# Tuning an antibody Fv against a LacI family regulator

The target is a LacI family DNA-binding transcriptional regulator from Microbacterium.

Target sequence: MMEGTSHERATLADVALFAGVSRSTASRVLTGSPNVSATACDAVQKAVEALGYVPDIAARSLAMRRDPGRSKTP

Starting Fv, numbered sequentially along each chain: VH: EVQLQQSGPELVKPGASVKVSCKASGYTSTRSNMYWVKQNHGESLEWIAYIHILFDIPFYNQKFQGKATVTLDKSSSTAFMHLNSLTSEDSAVYYCARRESKFVFWGQGTLVTVSA VL: QAVVTQESALTTSPGETVTLTCRSSTGVVLEENSVNWVQEKPDHLFSGLIGVTNKRFPGVPARFSGSLTGDKAVLTITGAQTEDEAIYFCALSYNLQLVFGGGTKLTVL

Predicted complex (target, then binder):
């Protein structure tokens, strides 16, 4: 399949732009800060879904959960 | 500098379709949105849709769902907006605009006139 | 849907400070609305000025500044010049929707 042979990941900046908020607002939503409106939370979550965004911290947590027996990846 | 060159004016009959192009040249970041905006009779602006250039993912103003379709041809650095089932209410100037955090670059506009 | 309201017209003189406002029917304009200011000069010449409330695009003169004041967004032109005669639009992002104001025609006499 020619599609998807090389694939860029969505970044926080992409999420913020797509949601129509600042990077700091997107960051506050994604880190669970109480200092954001419900509307901003909804917009950022929609952008996360549309772009397939996976935060680095969450990706590391998932990797550790799936492979707890591994001492370290190279 | 980024420049956005839009296709020329269109004069069409009611019920027809039109496809407006917007070609980017110069330095371009693909981590940006291309917006399409309608200017009604040289006054108010109304957004139609945007599409993320790298991920090719559109988002539409609900008012224009079914009316407008936005697409990309990455190989030619060209964005497209297709408008279907045209009526006199669709007569306007249509712009493409590139947004990375601010609306940085705007196309020159494409006049669409729908006349019986 | 949100309605964004701007003054329809303002007149100033060279050297004066002028303030353009941008209000939302949904209430207080917040940093999360990522306000953009856009200038339209004659012959449909659109230029971005400010985004994310107060961030000037490179090359935009320092006399242009953006802020949030009270419940609204504000574009301030400190020391207006004759070349600043234009129509100014604000745009707010609201739940993935982009809403433009009606535009303010600024006359510099």
């Amino acid at each position: 399949m020619m599609e998807g042979t090389s694939h860029e990941r969505a970044t926080l900046a992409d999420v913020a732009l797509f949601a129509g908020v600042s990077r700091s607002t997107a960051s506050r939503v994604l880190t669970g800060s109480p200092n954001v409106s419900a509307t901003a939370c909804d917009a950022v979550q929609k952008a996360v879904e549309a772009l397939g965004y996976v935060p680095d911290i969450a990706a590391r947590s998932l990797a550790m959960r799936r492979d707890p027996g591994r001492s370290k990846t190279p | 500098e980024v420049q956005l060159q839009q296709s020329g004016p269109e004069l069409v009959k009611p019920g027809a379709s039109v496809k407006v192009s917007c070609k980017a040249s110069g330095y371009t970041s693909t981590r940006s949105n291309m917006y399409w905006v309608k200017q009604n009779h040289g006054e108010s602006l109304e957004w139609i849709a945007y599409i993320h250039i790298l991920f090719d993912i559109p988002f539409y103003n609900q008012k224009f769902q079914g009316k407008a379709t936005v697409t990309l041809d990455k190989s030619s650095s060209t964005a497209f907006m297709h408008l279907n089932s045209l009526t006199s209410e669709d007569s306007a100037v249509y712009y493409c605009a590139r947004r990375e955090s601010k609306f940085v670059f705007w196309g020159q506009g494409t006049l669409v006139t729908v006349s019986a | 849907q949100a309605v964004v309201t701007q003054e329809s017209a303002l007149t100033t003189s060279p050297g004066e400070t002028v303030t353009l406002t941008c209000r939302s029917s949904t209430g207080v304009v917040l940093e999360e609305n990522s306000v953009n200011w856009v200038q339209e000069k004659p012959d449909h010449l659109f230029s971005g000025l400010i985004g994310v409330t107060n961030k000037r695009f490179p090359g935009v003169p320092a006399r242009f500044s953006g802020s949030l004041t009270g419940d609204k967004a504000v574009l301030t032109i400190t020391g207006a010049q004759t070349e600043d005669e234009a129509i100014y639009f604000c745009a707010l992002s609201y739940n993935l929707q982009l809403v433009f104001g009606g535009g303010t025609k600024l006359t510099v006499l």

All structures and binding effects here, however plausible, are computed predictions rather than measurements.

## 1. VH Arg31Asn

Arg31, in CDR-H1, forms salt bridges with the target's Glu8 and Asp14 and hydrogen-bonds to its Arg9 backbone. The mutant is expected to be a much weaker binder, with no reliable docked position. Short, neutral asparagine probably cannot span the two acids or balance their charge.

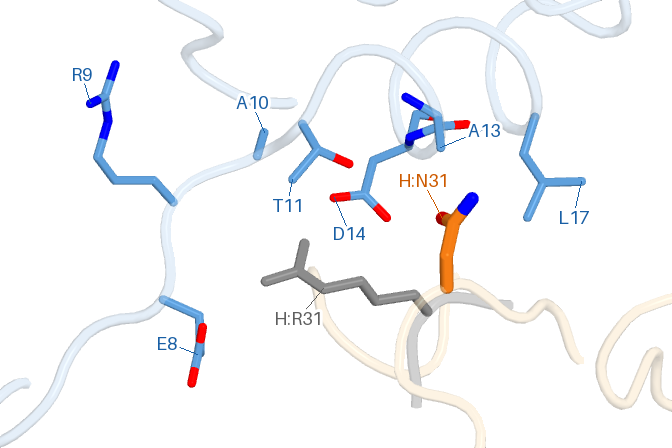
VH Arg31Asn overlaid on the template's pose near target Glu8, Arg9 and Asp14, with the old side chain gray, the new one orange and target residues blue. These views use one predicted model apiece and draw its polar contacts as dashes; only those that persist from model to model count as bonds in the text.

## 2. VH Asn33Thr/Leu54Met

Asn33, in CDR-H1, rests against the target's Leu17, and Leu54, in CDR-H2, against its Glu8. The pair is computed to be unfavorable. Both new side chains keep the same partners, so the contacts explain neither the loss nor which mutation causes it.

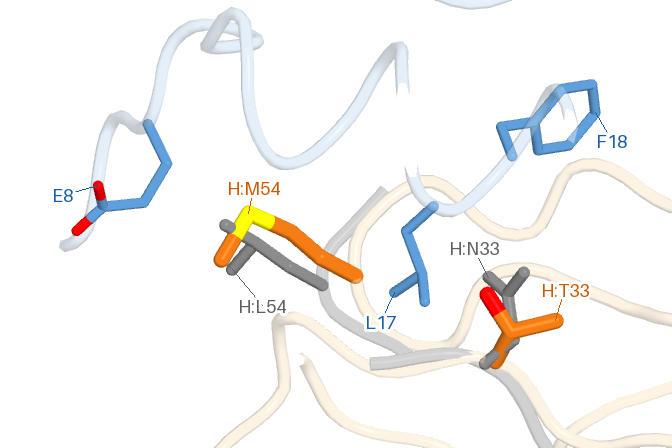
VH Asn33Thr/Leu54Met with target Glu8, Leu17 and Phe18.

## 3. VH Asn33Arg/VL Tyr94Gly

Asn33 touches target Leu17, while Tyr94, in CDR-L3, leans on target Thr39. These mutations are predicted to destabilize the complex severely, leaving its arrangement uncertain. Arginine puts a bulky charge beside a hydrophobic residue, and glycine removes a ring and may loosen the loop. Either could be responsible.

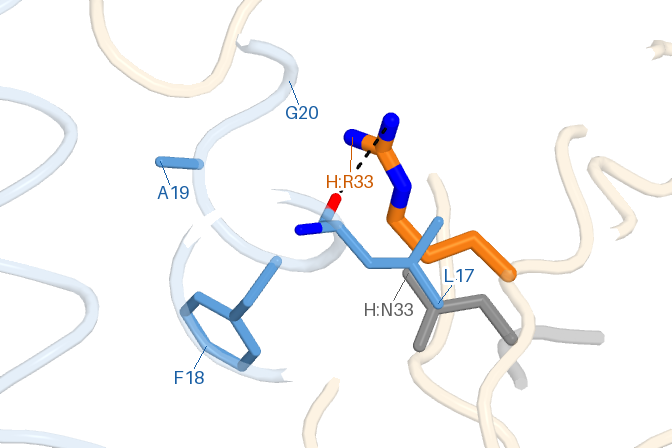
VH Asn33Arg near target Leu17 and Phe18.

## 4. VH Arg31Lys

Lysine keeps the positive charge that Arg31 presents to target Glu8 and Asp14. A far weaker binder is expected, and no dependable pose emerges. Charge alone seems insufficient: arginine's broad guanidinium group can engage both acids and the target's Arg9 backbone together, which is harder for lysine's single amino group.

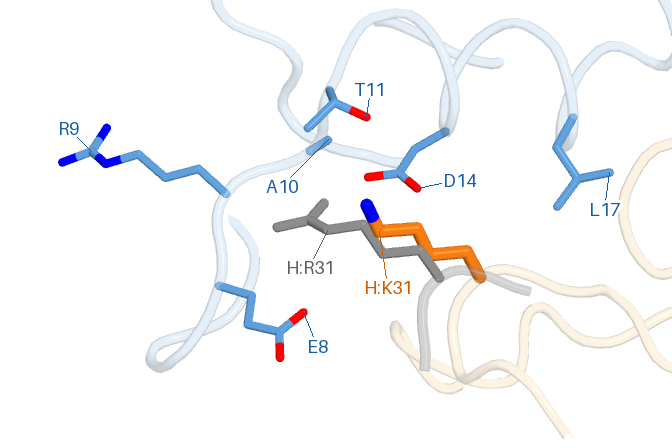
VH Arg31Lys with target Glu8, Arg9 and Asp14.

## 5. VL Leu96Val

Leu96, in CDR-L3, nestles among the target's Phe18, Ala19, Ala43 and Lys46. Valine is computed to be highly unfavorable, and the Fv has no clear placement. Being shorter and branched close to the backbone, it may leave this hollow underfilled.

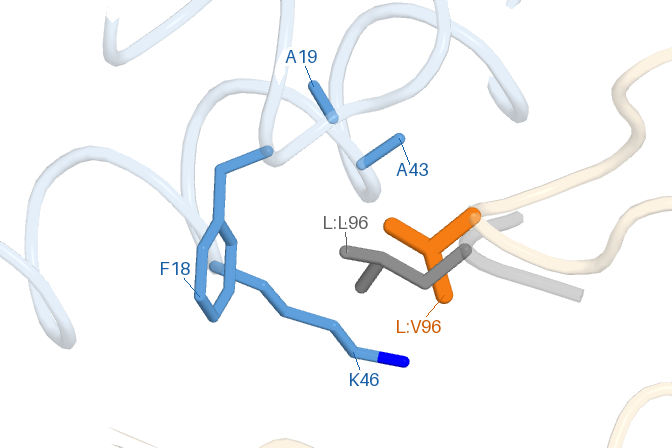
VL Leu96Val with target Phe18, Ala19, Ala43 and Lys46.

## 6. VL Leu96Phe

An aromatic ring replaces the leucine lying between target Phe18, Ala19, Ala43 and Lys46. This is predicted to destabilize the complex greatly, again without a trustworthy pose. Together with valine, it suggests a site selective for size and shape as well as hydrophobicity.

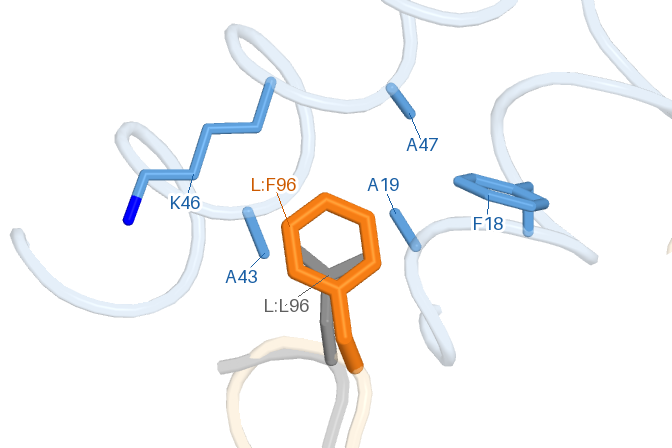
VL Leu96Phe with target Phe18, Ala19, Ala43, Lys46 and Ala47.

## 7. VH Ile57Val

Ile57, in CDR-H2, contacts a hydrophobic patch formed by the target's Phe18, Ala50 and Leu51. The mutant is expected to be a stronger binder and becomes the template. Valine keeps the same partners with one carbon fewer. It may fit more comfortably, though the contacts show no reason for the gain.

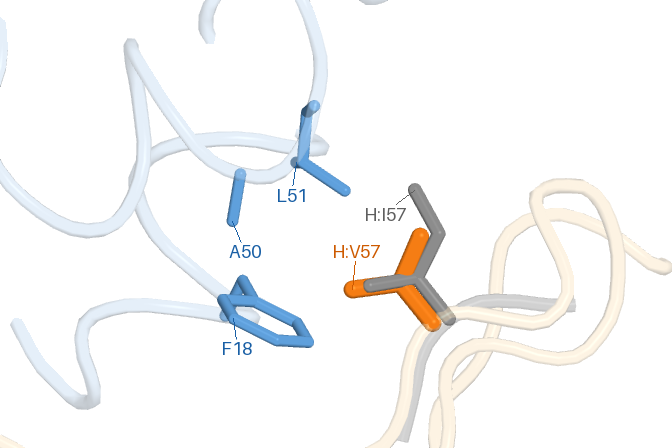
VH Ile57Val with target Phe18, Ala50 and Leu51.

## 8. VH Phe55Ile/Arg99Ser

Phe55, in CDR-H2, covers the target's Glu8, Arg9, Ala10, Asp14 and Leu51, whereas Arg99, in CDR-H3, only grazes its Leu17. The combination is computed to be very unfavorable, with the binding mode unresolved. Losing the broad ring is a plausible cause, but neither mutation is tested alone.

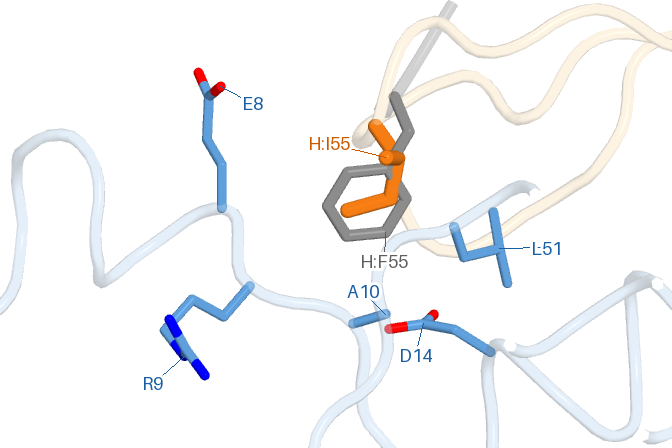
VH Phe55Ile with target Glu8, Arg9, Ala10, Asp14 and Leu51.

## 9. VL Asn95Thr

In the current template, Asn95 of CDR-L3 hydrogen-bonds to target Asp42 and Lys46. Threonine is predicted to destabilize the complex substantially. It trades those bonds for packing against target Thr39 and Ala43. Meanwhile, VL Glu31 loses its hydrogen bond to target Thr25, and VL Glu32 its contact with target Ala40. In this setting, the new packing apparently does not repay the losses.

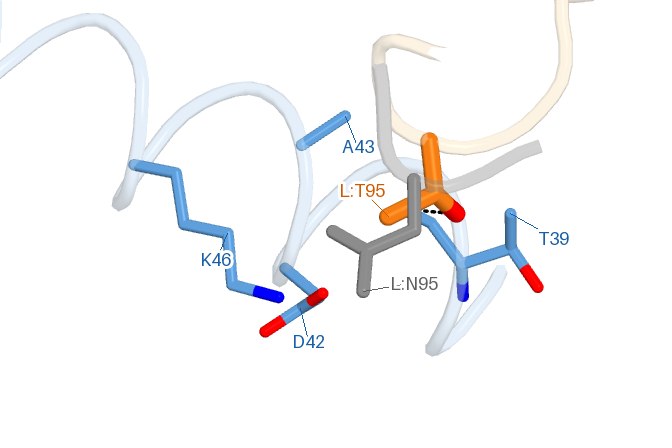
VL Asn95Thr with target Thr39, Asp42, Ala43 and Lys46.

## 10. VH Val57Ile/Phe59Tyr

Val57 meets target Phe18, Ala50 and Leu51, and its CDR-H2 neighbor Phe59 also lies against Phe18. The mutant is expected to bind much more weakly. Both positions keep their partners, while VH His52 gains a hydrogen bond to target Asp14 and VH Arg99 packs against target Leu17, so the contacts do not explain the drop. Restoring isoleucine undoes an earlier gain, and tyrosine's hydroxyl may add a further cost.

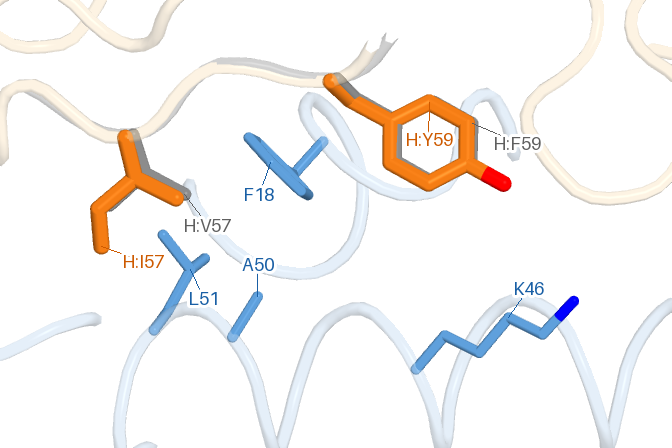
VH Val57Ile/Phe59Tyr with target Phe18, Lys46, Ala50 and Leu51.

## 11. VL Ser34Phe/Tyr94Ile

Ser34, in CDR-L1, brushes the target's Gly20 and Val21, and Tyr94 contacts its Thr39. The pair is computed to be strongly unfavorable and yields no convincing pose. Phenylalanine might crowd the target loop, or isoleucine might be a poor substitute for the flat tyrosine ring.

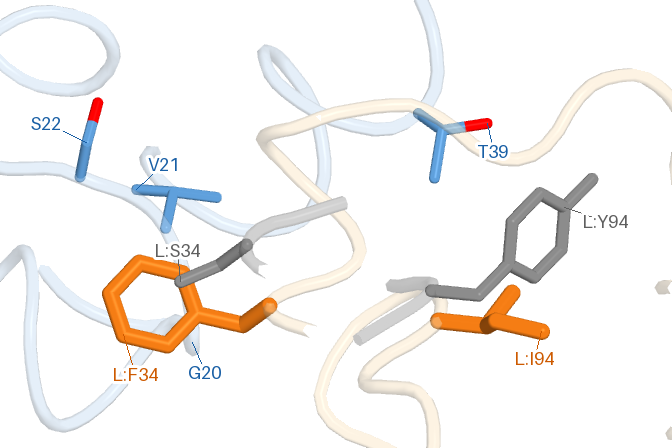
VL Ser34Phe/Tyr94Ile with target Gly20, Val21, Ser22 and Thr39.

## 12. VH Asn33Leu

Asn33 now both touches target Leu17 and hydrogen-bonds to its backbone. Leucine is predicted to stabilize the complex, and the mutant becomes the template. The hydrogen bond disappears, but Leu33 reaches target Phe18 as well as Leu17. A nonpolar side chain of similar size likely suits this greasy helix surface better than an amide.

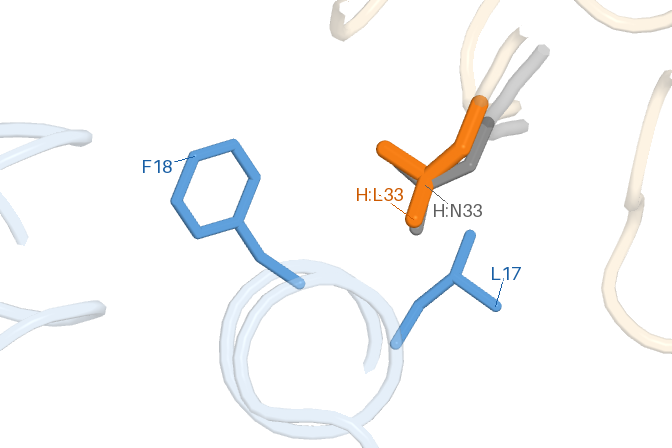
VH Asn33Leu with target Leu17 and Phe18.

## 13. VH Tyr27Phe/Arg31Lys

Tyr27, in CDR-H1, has no consistent contact with the target, while Arg31 still bridges target Glu8 and Asp14. The mutant is expected to be a far weaker binder, and its docking is uncertain. Arg31Lys alone behaved similarly on the starting Fv, so it is probably enough to explain the loss.

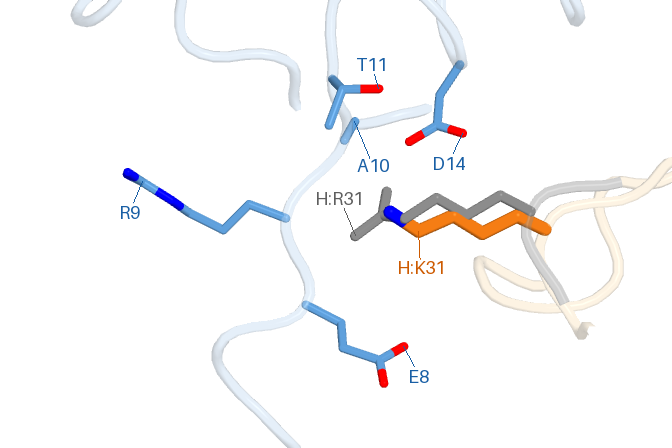
VH Arg31Lys near target Glu8, Arg9 and Asp14.

## 14. VL Ser93Thr/Asn95Thr

Ser93, in CDR-L3, sits against target Gly20. Asn95 hydrogen-bonds to target Asp42, Lys46 and the Ala43 backbone. Together the mutations are computed to be favorable, and both enter the template.

Thr93 stays on Gly20, while Thr95 packs against target Val21, Thr39 and Ala43. VL Leu96 leaves target Phe18 and gains a backbone-to-backbone hydrogen bond with target Ala19, and VL Glu32 lets go of target Ser37 and Ala40. CDR-L3 seems to settle differently. Asn95Thr alone was predicted to be very costly, so its effect appears to depend on context, perhaps Thr93, the newer VH Leu33, or both.

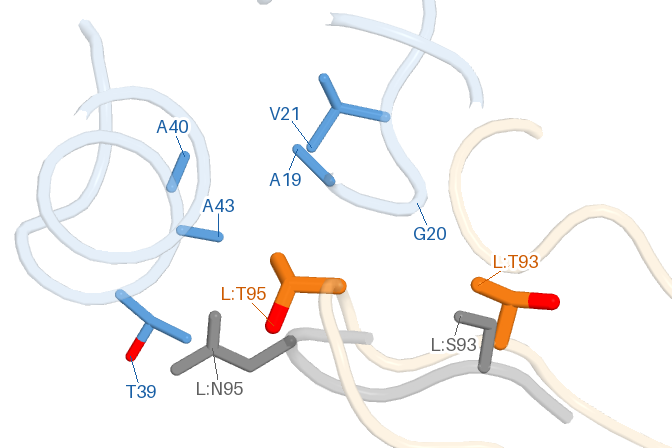
VL Ser93Thr/Asn95Thr near target Gly20, Val21, Thr39 and Ala43, with the old binder overlaid on the new pose.

## 15. VH Tyr50Val

Tyr50, in CDR-H2, lies against target Phe18 and hydrogen-bonds to its backbone. Valine is predicted to destabilize the complex sharply. It hardly reaches Phe18 and has no hydroxyl to offer. VL Leu96 regains contact with Phe18 but loses its bond to target Ala19, while VH Arg31 loses its bond to target Arg9 and VL Thr95 leaves target Val21. Tyr50 therefore seems to help position both chains.

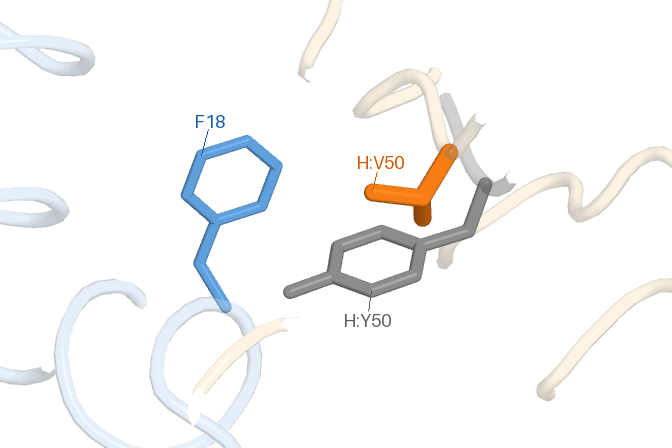
VH Tyr50Val with target Phe18.

## 16. VH His52Trp

His52, in CDR-H2, is tucked against target Phe18 and Leu51. With tryptophan, a much weaker binder is expected, and no pose can be assigned with confidence. The double ring is probably too large for this spot.

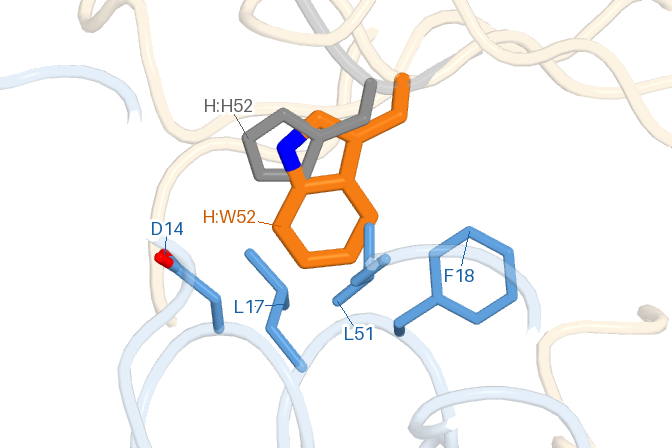
VH His52Trp with target Asp14, Leu17, Phe18 and Leu51.

## 17. VH Leu33Tyr

Leu33 contacts target Leu17 and Phe18. Tyrosine is computed to be very unfavorable, leaving the Fv without a well-defined position. Its long, rigid side chain likely overfills the space that leucine occupies.

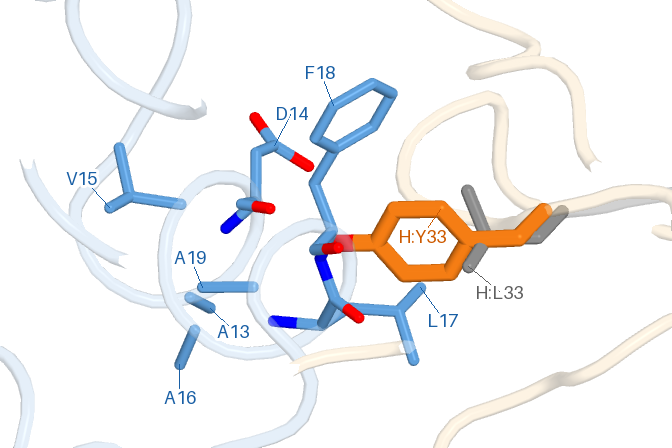
VH Leu33Tyr overlaid on the template's pose near target Leu17 and Phe18.

## What this target wants

The best design is mutant 14, which carries VH Asn33Leu/Ile57Val and VL Ser93Thr/Asn95Thr. It has a confidently modelled interface and is expected to be a much stronger binder than the starting Fv.

Final sequences: VH: EVQLQQSGPELVKPGASVKVSCKASGYTSTRSLMYWVKQNHGESLEWIAYIHILFDVPFYNQKFQGKATVTLDKSSSTAFMHLNSLTSEDSAVYYCARRESKFVFWGQGTLVTVSA VL: QAVVTQESALTTSPGETVTLTCRSSTGVVLEENSVNWVQEKPDHLFSGLIGVTNKRFPGVPARFSGSLTGDKAVLTITGAQTEDEAIYFCALTYTLQLVFGGGTKLTVL

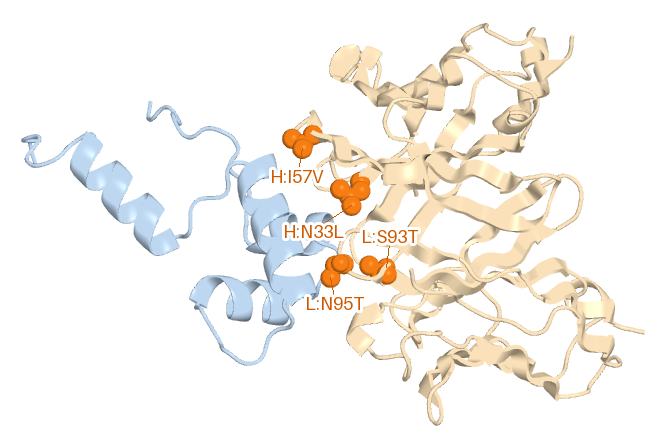
The final complex, with the target pale blue, the Fv pale orange and side chains that differ from the start as orange spheres.

The predictions favor a closely fitted cover over the target's hydrophobic Leu17, Phe18 and Leu51. In VH, that means leucine at 33, valine at 57, a compact histidine ring at 52, and tyrosine at 50 to bond with the Phe18 backbone. VH Phe55 and Phe59 also look worth keeping, though each was changed only in a pair. Beside this patch, the target's Glu8 and Asp14 call specifically for arginine at VH 31.

In VL, the predictions favor leucine at 96 against target Ala19, Ala43 and Lys46. They also favor threonines at 93 and 95, introduced together alongside VH Leu33, against the target's Gly20–Val21 loop and the helix bearing Thr39.

The changes to avoid are large aromatics at VH 33, VH 52 or VL 96, shrinking VH Tyr50 or VL Leu96 to valine, and replacing VH Arg31, even with lysine.